# Substitutions in a minibinder against YjcF

The target is the putative bacterial N-acetyltransferase YjcF.

Target sequence: MTSRVVSEVEHGSPLYRECVALRLAVLRTPLGLSFTEDELQRESASLHLVCHDGQNLVGCLVLVPLADGEIKMRQVAVAPETQGRGIGRSLVDASETLARHRGFTLMTLHARTTAVPFYERLGYETVGDEFEEVTVPHRAMQKRL

Starting binder sequence: MRRRRDVFIYAEDKEEALSAIREQLGDNLLHVTAERIRGGWFFVVDYDDVDDDPTFRLTLPNN

A model of the two together, with the target as the first chain:
Amino acid sequence: MTSRVVSEVEHGSPLYRECVALRLAVLRTPLGLSFTEDELQRESASLHLVCHDGQNLVGCLVLVPLADGEIKMRQVAVAPETQGRGIGRSLVDASETLARHRGFTLMTLHARTTAVPFYERLGYETVGDEFEEVTVPHRAMQKRL
Amino acid sequence: MRRRRDVFIYAEDKEEALSAIREQLGDNLLHVTAERIRGGWFFVVDYDDVDDDPTFRLTLPNN
Repeated sequence: MTSRVVSEVEHGSPLYRECVALRLAVLRTPLGLSFTEDELQRESASLHLVCHDGQNLVGCLVLVPLADGEIKMRQVAVAPETQGRGIGRSLVDASETLARHRGFTLMTLHARTTAVPFYERLGYETVGDEFEEVTVPHRAMQKRL
Repeated sequence: MRRRRDVFIYAEDKEEALSAIREQLGDNLLHVTAERIRGGWFFVVDYDDVDDDPTFRLTLPNN
């Protein structure tokens, strides 16, 4: 089967390490940053999603359950050679479906300011003012599930 | 060990997508539910992970 698939990944697995490599290449290395071991250990309780297109890992993200029905989406990374093919939308849609199924009512995220239009097209709205995170400007965004 | 996992398969035909899960799990498949989503199917899969293999993932390329 050569369909696009989004599935869960176990923290610490070989596939999780592939996801971390993609996140590093897309999110941190261009800024001269990396991940600390402590950062990676702290996400052991988080939910990890990966997207494959056939045999190719093409995207991933992290979901962090919080209090009061909130869940936070972090670390959305899509392989650069696959941009424009809807991989990010598939990951976000799957995250929202998973979150609803598990009883969450609010999805939140911190978007790089340049990514705000992408999330707005998916029904997210900005909350508060622009701020700096990991050396670049961001906006907090949310969507009721 | 019994596990429950969410899988999103972006295929039109439900039975084709479901057959991929069945082929991968065989007798280890305990229960599965399916829900139609935009462009595909959302499955919640209960299965027996007899090998407890950390590299195993539903409907992922294994080799």

All structures and changes in binding described here are predictions, not measurements.

1. Asp6→Ala ranks far higher than the starting design. In the binder's first strand, Asp6 forms a salt bridge with target Arg102 and rests against Leu98, but its backbone hydrogen bond to target Glu8 holds two negative charges close together. Alanine gives up the salt bridge, keeps the other contacts, packs against Glu8 and adds a backbone-to-backbone hydrogen bond with it. Binder Val7 also gains contact with target Ser7. A small, neutral side chain probably relieves the repulsion and lets the two strands pair more closely. This candidate becomes the working design.

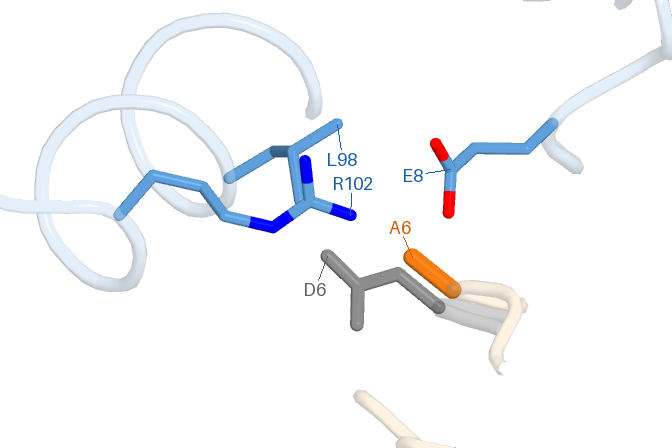
Asp6→Ala beside target Glu8, Leu98 and Arg102, with the old side chain in gray, the new one in orange and target residues in blue. Each close-up shows one of several predicted models, with close polar atoms joined by dashes; the text follows the consensus of the predictions, so the two can differ.

2. Ile37→Val with Arg57→Leu is predicted to be harmless but brings no gain, so the working design is unchanged. Either residue at position 37, in the binder's second strand, only grazes target Thr97. In the binder's C-terminal loop, Leu57 keeps arginine's contact with target Leu15 and trades the salt bridge to Glu18 for packing against target Ser7 and His52. These changes may offset one another.

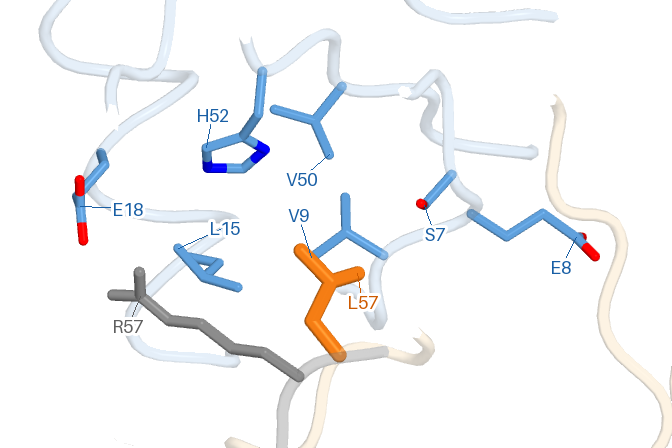
Arg57→Leu among target residues including Ser7, Leu15, Glu18 and His52.

3. Thr59→Gln ranks level with the working design and is not kept. Thr59, in the same loop, only brushes target His52, and glutamine finds no lasting partner, so there seems to be little to lose in this setting.

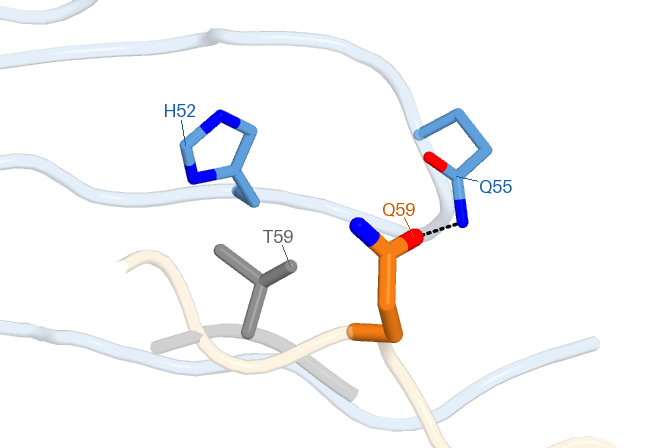
Thr59→Gln near target His52 and Gln55.

4. Pro61→Val leaves the ranking essentially unchanged and is set aside. The loop proline lightly touches target Gln55, and valine adds only faint contacts with target Met1 and Thr2. A salt bridge between binder Arg38 and target Asp93 disappears at no evident net cost.

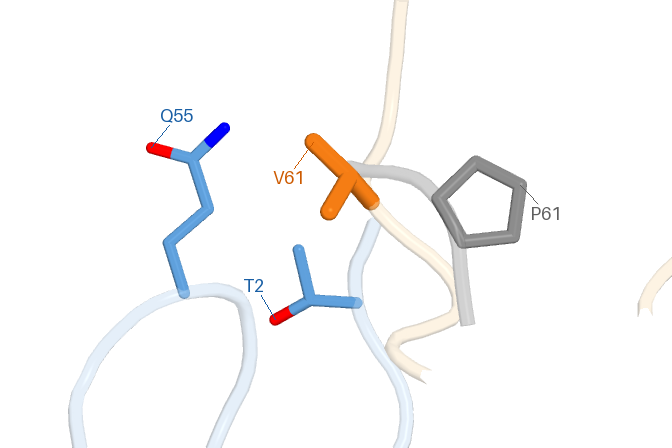
Pro61→Val near target Thr2 and Gln55.

5. Val7→Thr is predicted to be very harmful and is rejected. Val7 lies in the binder's first strand against target Ser7, whereas the threonine variant cannot be placed reliably on the target. The two side chains have nearly the same shape, which suggests that a hydroxyl is poorly tolerated in place of a methyl here, either at the interface or within the binder's fold.

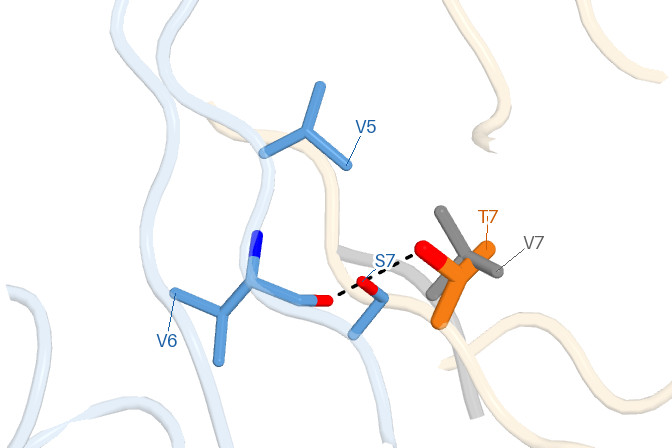
Val7→Thr with target Val5, Val6 and Ser7.

6. Arg5→Val with Ala11→Ile is superior by the score and becomes the working design. In the binder's first strand, valine touches target Glu8 more lightly than arginine does. In the following loop, Ile11 loses alanine's marginal contact with target Ser3. Elsewhere, binder Thr59 gains packing and a hydrogen bond with target Gln55, while binder Ile9 and Thr55 lose their packing against target Val5 and Pro14, respectively. Valine's preference for strands or the new loop contact may contribute, but neither substitution can be credited alone.

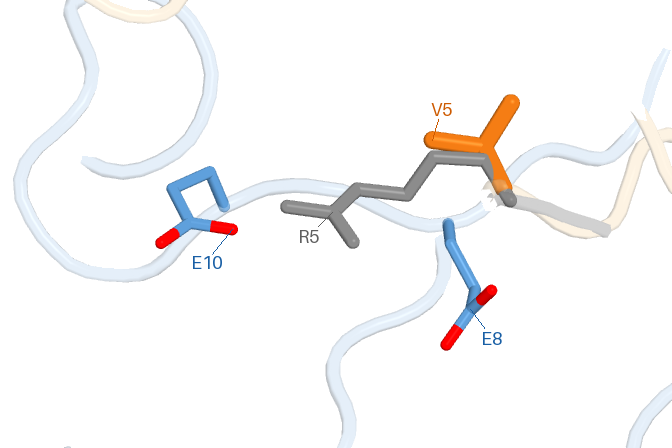
Arg5→Val beside target Glu8 and Glu10.

7. Ile11→Ala with Asn62→Leu ranks lower, and the working design stands. The restored alanine skims target Ser3, and Leu62, near the binder's C terminus, packs against that serine more fully than asparagine does. However, binder Arg57 loses its salt bridge to target Glu18, and binder Thr59 loses its hold on target Gln55. These polar contacts may be worth more than the added packing.

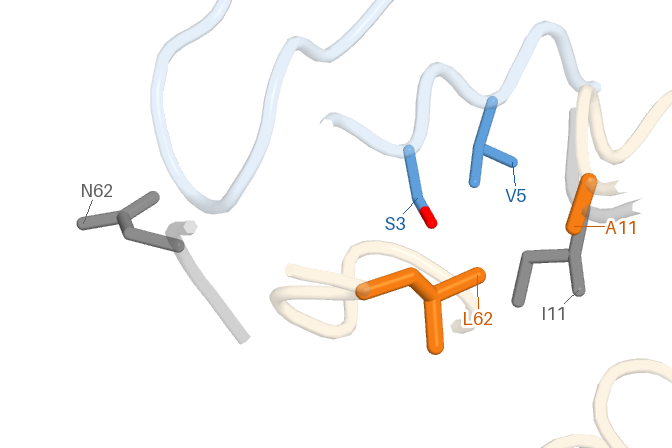
Asn62→Leu and Ile11→Ala near target Ser3 and Val5, with the old binder laid onto the new pose.

8. Phe56→Ile with Pro61→Ala is inferior by the score and is dropped. Both binder loop positions are peripheral: residue 56 exchanges a faint contact with target Leu15 for one with Ser7, and residue 61 loses its slight touch on target Ser3. Binder Ile9 regains target Val5, while binder Thr59 stops packing against target His52. The aromatic ring or the rigid proline may help to shape the loop.

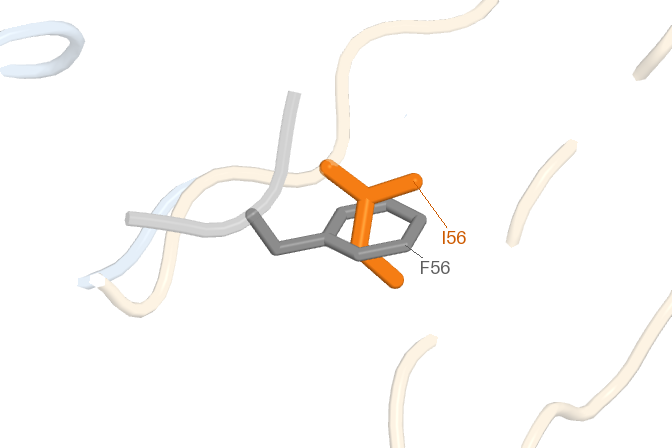
Phe56→Ile, with no target residue close enough to be drawn.

9. Val5→Asn with Ala6→Tyr ranks far lower and is not carried forward. Binder position 5 stays in marginal contact with target Glu8. Tyr6 reaches Leu98 and His101 on a target helix, but alanine's packing and backbone hydrogen bonds with Glu8 are gone. The bulky ring plausibly disrupts strand pairing, although asparagine, a poorer strand former than valine, may share the responsibility.

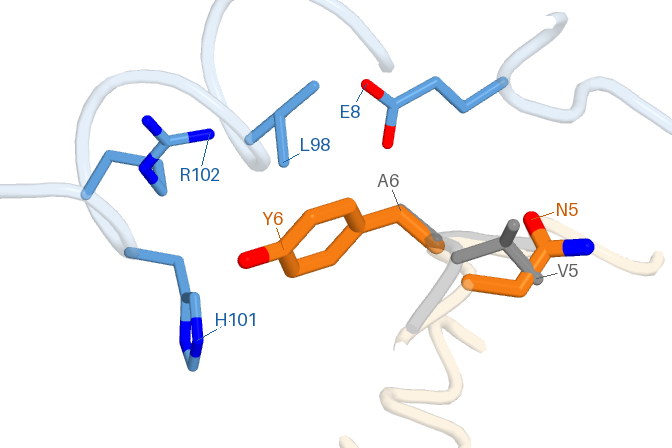
Ala6→Tyr and Val5→Asn with target Glu8, Leu98, His101 and Arg102.

10. Val5→Lys with Tyr10→Gln is predicted to be strongly harmful and is discarded. Lysine, like valine, hardly engages target Glu8. Just past the binder's first strand, Gln10 retains tyrosine's backbone hydrogen bond and packing with target Arg4 but not its contact with target Val6. The binder shifts, and its Phe8 loses target Ala94 and Thr97. A flexible amide is probably a poor replacement for a ring beside the nonpolar Val6, though this candidate does not isolate that effect.

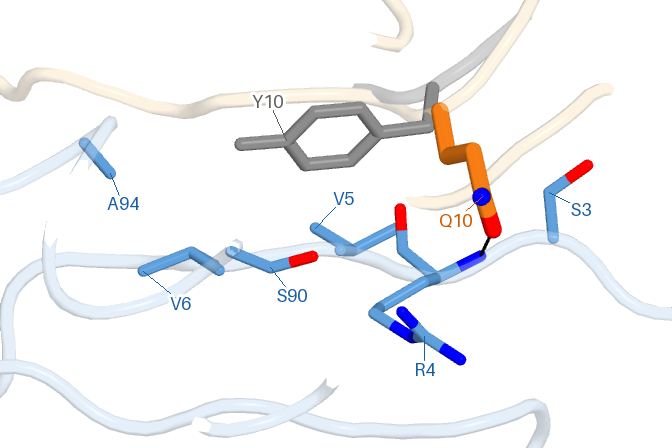
Tyr10→Gln among target residues including Arg4, Val6, Ser90 and Ala94.

11. Val44→Thr with Pro61→Leu is far inferior by the score, and neither is kept. In the binder's third strand, residue 44 loses a slight contact with target His101, while loop residue 61 grazes target Gln55 instead of Ser3. Binder Thr59 loses its packing with target His52 and its hydrogen bond to Gln55, although binder Ile11 and Arg57 gain contacts. These mixed changes do not clearly explain so large a drop.

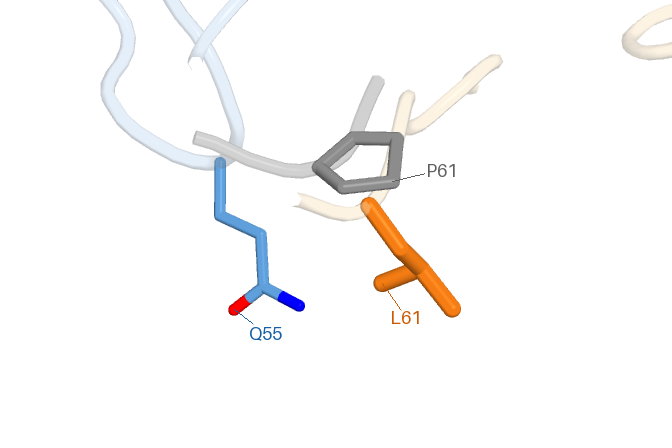
Pro61→Leu beside target Gln55.

12. Thr59→Gln, now made in the current working design, ranks lower and is rejected. Here threonine sits against target His52, Gly54 and Gln55 and hydrogen-bonds to Gln55, whereas the longer glutamine keeps only a glancing contact with Gln55. The salt bridge from binder Arg57 to target Glu18 also goes. The same substitution is neutral in candidate 3, probably because Thr59 is scarcely engaged there.

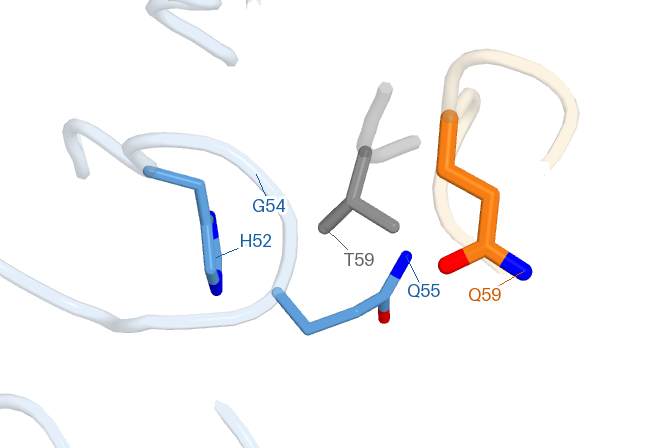
Thr59→Gln with target His52, Gly54 and Gln55.

13. Arg4→Phe with Leu60→Ile ranks far below the working design, which is retained. Either residue at position 4 of the binder's first strand only skims target Glu8. In the loop, Ile60 still packs against target Val5 but replaces leucine's packing against target Ser3 with a backbone hydrogen bond. The binder moves, and its Ala6 loses both packing and hydrogen bonds with Glu8. Weakened strand pairing is a likely cause, whichever substitution triggers it.

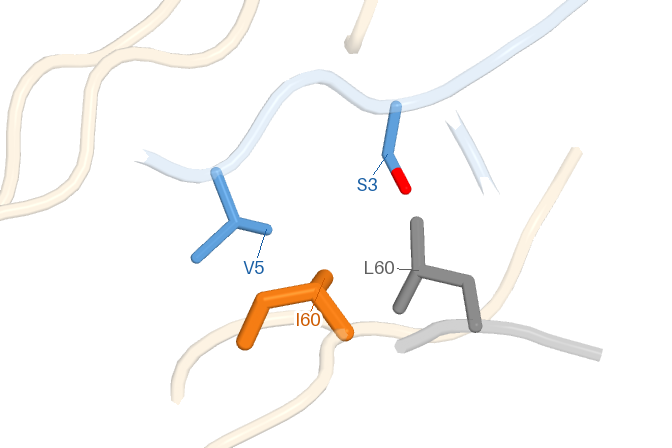
Leu60→Ile near target Ser3 and Val5, with the old binder laid onto the new pose.

14. Arg4→Tyr with Val7→Met is predicted to be severely harmful and is not adopted. Both original residues touch the target only lightly, binder Arg4 at target Glu8 and binder Val7 along target Val5, Val6 and Ser7. The candidate yields no trustworthy model of the complex, so its contacts cannot be compared. Together with candidate 5, this suggests that position 7 needs a compact, nonpolar side chain, though the change at position 4 may also matter.

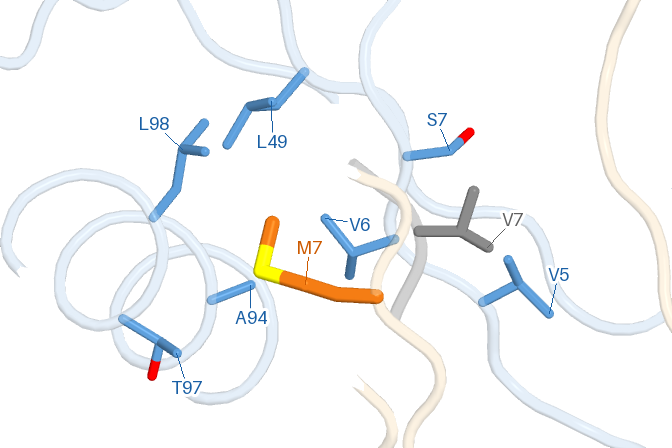
Val7→Met among target residues including Val5, Val6, Ser7 and Leu98.

15. Phe8→Tyr is far inferior by the score, so phenylalanine stays. From the binder's first strand, Phe8 pairs its backbone with target Val6 and sets its ring against target Val6, Ala94, Thr97 and Leu98. With tyrosine, no dependable binding arrangement emerges. The only chemical addition is a hydroxyl, which probably lacks either room or a hydrogen-bond partner in this largely nonpolar patch.

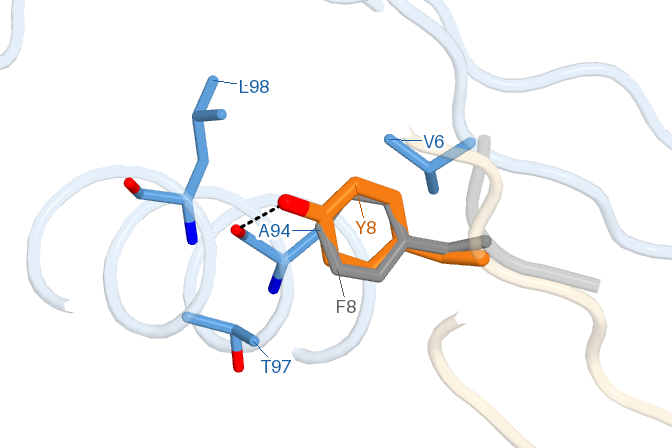
Phe8→Tyr with target Val6, Ala94, Thr97 and Leu98.

16. Phe42→Tyr with Arg57→Tyr ranks much lower and is dropped. In the binder's third strand, Tyr42 keeps phenylalanine's contacts with target Thr97 and His101. Binder Tyr57 holds target Leu15 and adds His52 but cannot form the salt bridge to Glu18. Candidate 2 loses that bridge without a net penalty, so its loss alone is an unlikely explanation. Accommodating one of the tyrosines may be costly, but the contacts do not show which.

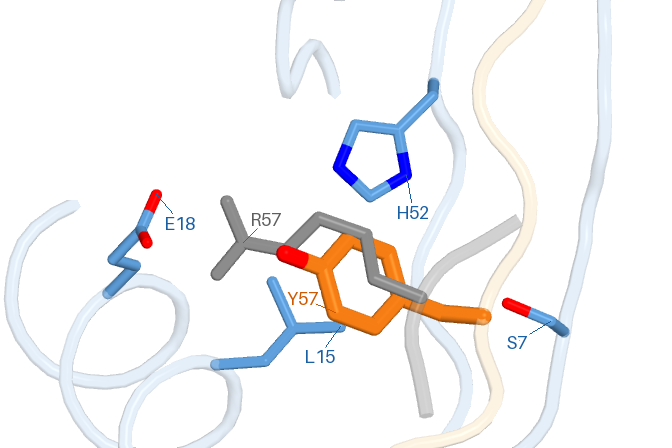
Arg57→Tyr with target Ser7, Leu15, Glu18 and His52.

17. Gln24→His with Pro54→Gly is predicted to be helpful, and both enter the working design. Position 24, in the binder's helix, has no stable target contact before or after. Loop residue 54 stays in faint contact with target Glu10 and Ser13 and no longer brushes Pro14. The contacts do not explain the gain. Glycine might let the loop relax, but its effect is not separated from that of histidine.

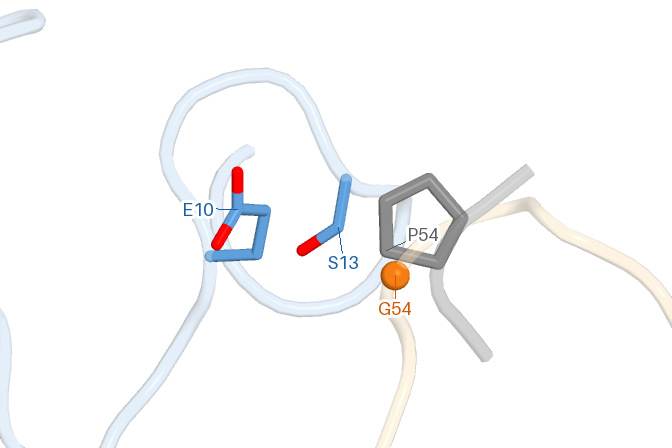
Pro54→Gly near target Glu10 and Ser13.

18. Val5→Tyr ranks lower, and valine is retained. In this working design, binder Val5 packs against target Glu8. Tyrosine preserves that contact and extends from the first strand to target Glu10, adding packing and hydrogen bonds, including to its backbone. The contacts offer no reason for the decline, and they show that a larger interface need not improve predicted binding.

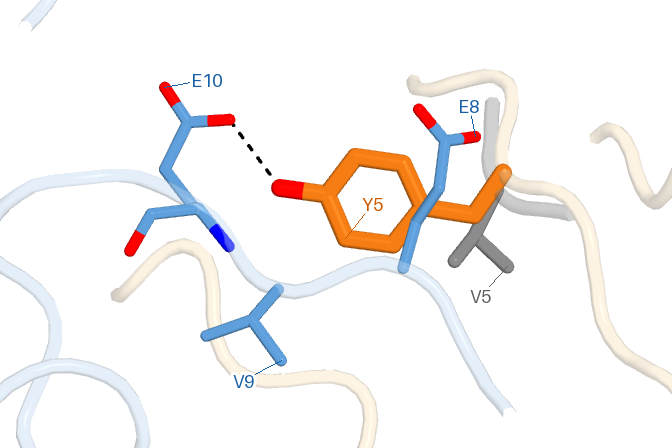
Val5→Tyr with target Glu8, Val9 and Glu10.

The best design overall is candidate 17, which ranks far higher than the start and carries Arg5→Val, Asp6→Ala, Ala11→Ile, Gln24→His and Pro54→Gly. Its interface is modelled with confidence.

Final binder sequence: MRRRVAVFIYIEDKEEALSAIREHLGDNLLHVTAERIRGGWFFVVDYDDVDDDGTFRLTLPNN

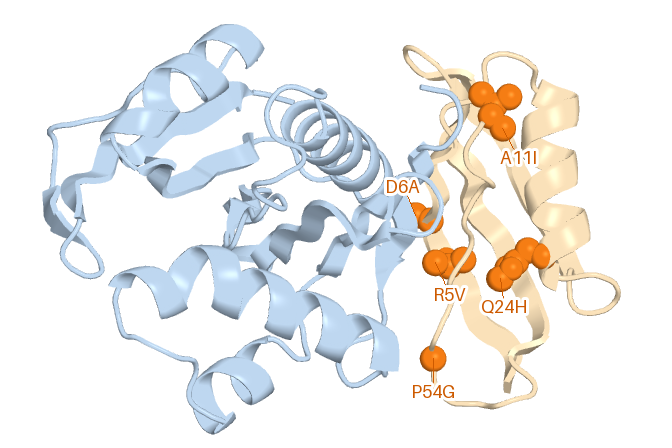
The whole final complex, with the target in pale blue, the binder in pale orange and side chains that differ from the start as orange spheres.

The predictions favor a binder that pairs its backbone with the target's N-terminal strand, with binder Ala6, Phe8 and Tyr10 bonded to target Glu8, Val6 and Arg4, respectively. Single substitutions give the clearest guidance: a small, uncharged residue at binder position 6, nonpolar valine at 7, and a ring without a hydroxyl at 8, facing target Val6, Ala94 and Thr97. Valine is preferred to tyrosine at 5. Paired substitutions suggest, less firmly, keeping an aromatic residue at 10 and phenylalanine at 42, against target Thr97 and His101.

The binder's C-terminal loop supplies a second contact surface. Short, polar Thr59 is favored beside target His52 and Gln55, while binder Leu58 and Leu60 cover target Val5. Binder Arg57 forms a salt bridge with target Glu18, though it appears replaceable, and at the other end of the chain binder Arg3 forms one with target Glu10. The predictions disfavor an acidic residue at position 6 next to target Glu8, added hydroxyls at 7 or 8, and changes that gain side-chain contacts at the expense of backbone pairing.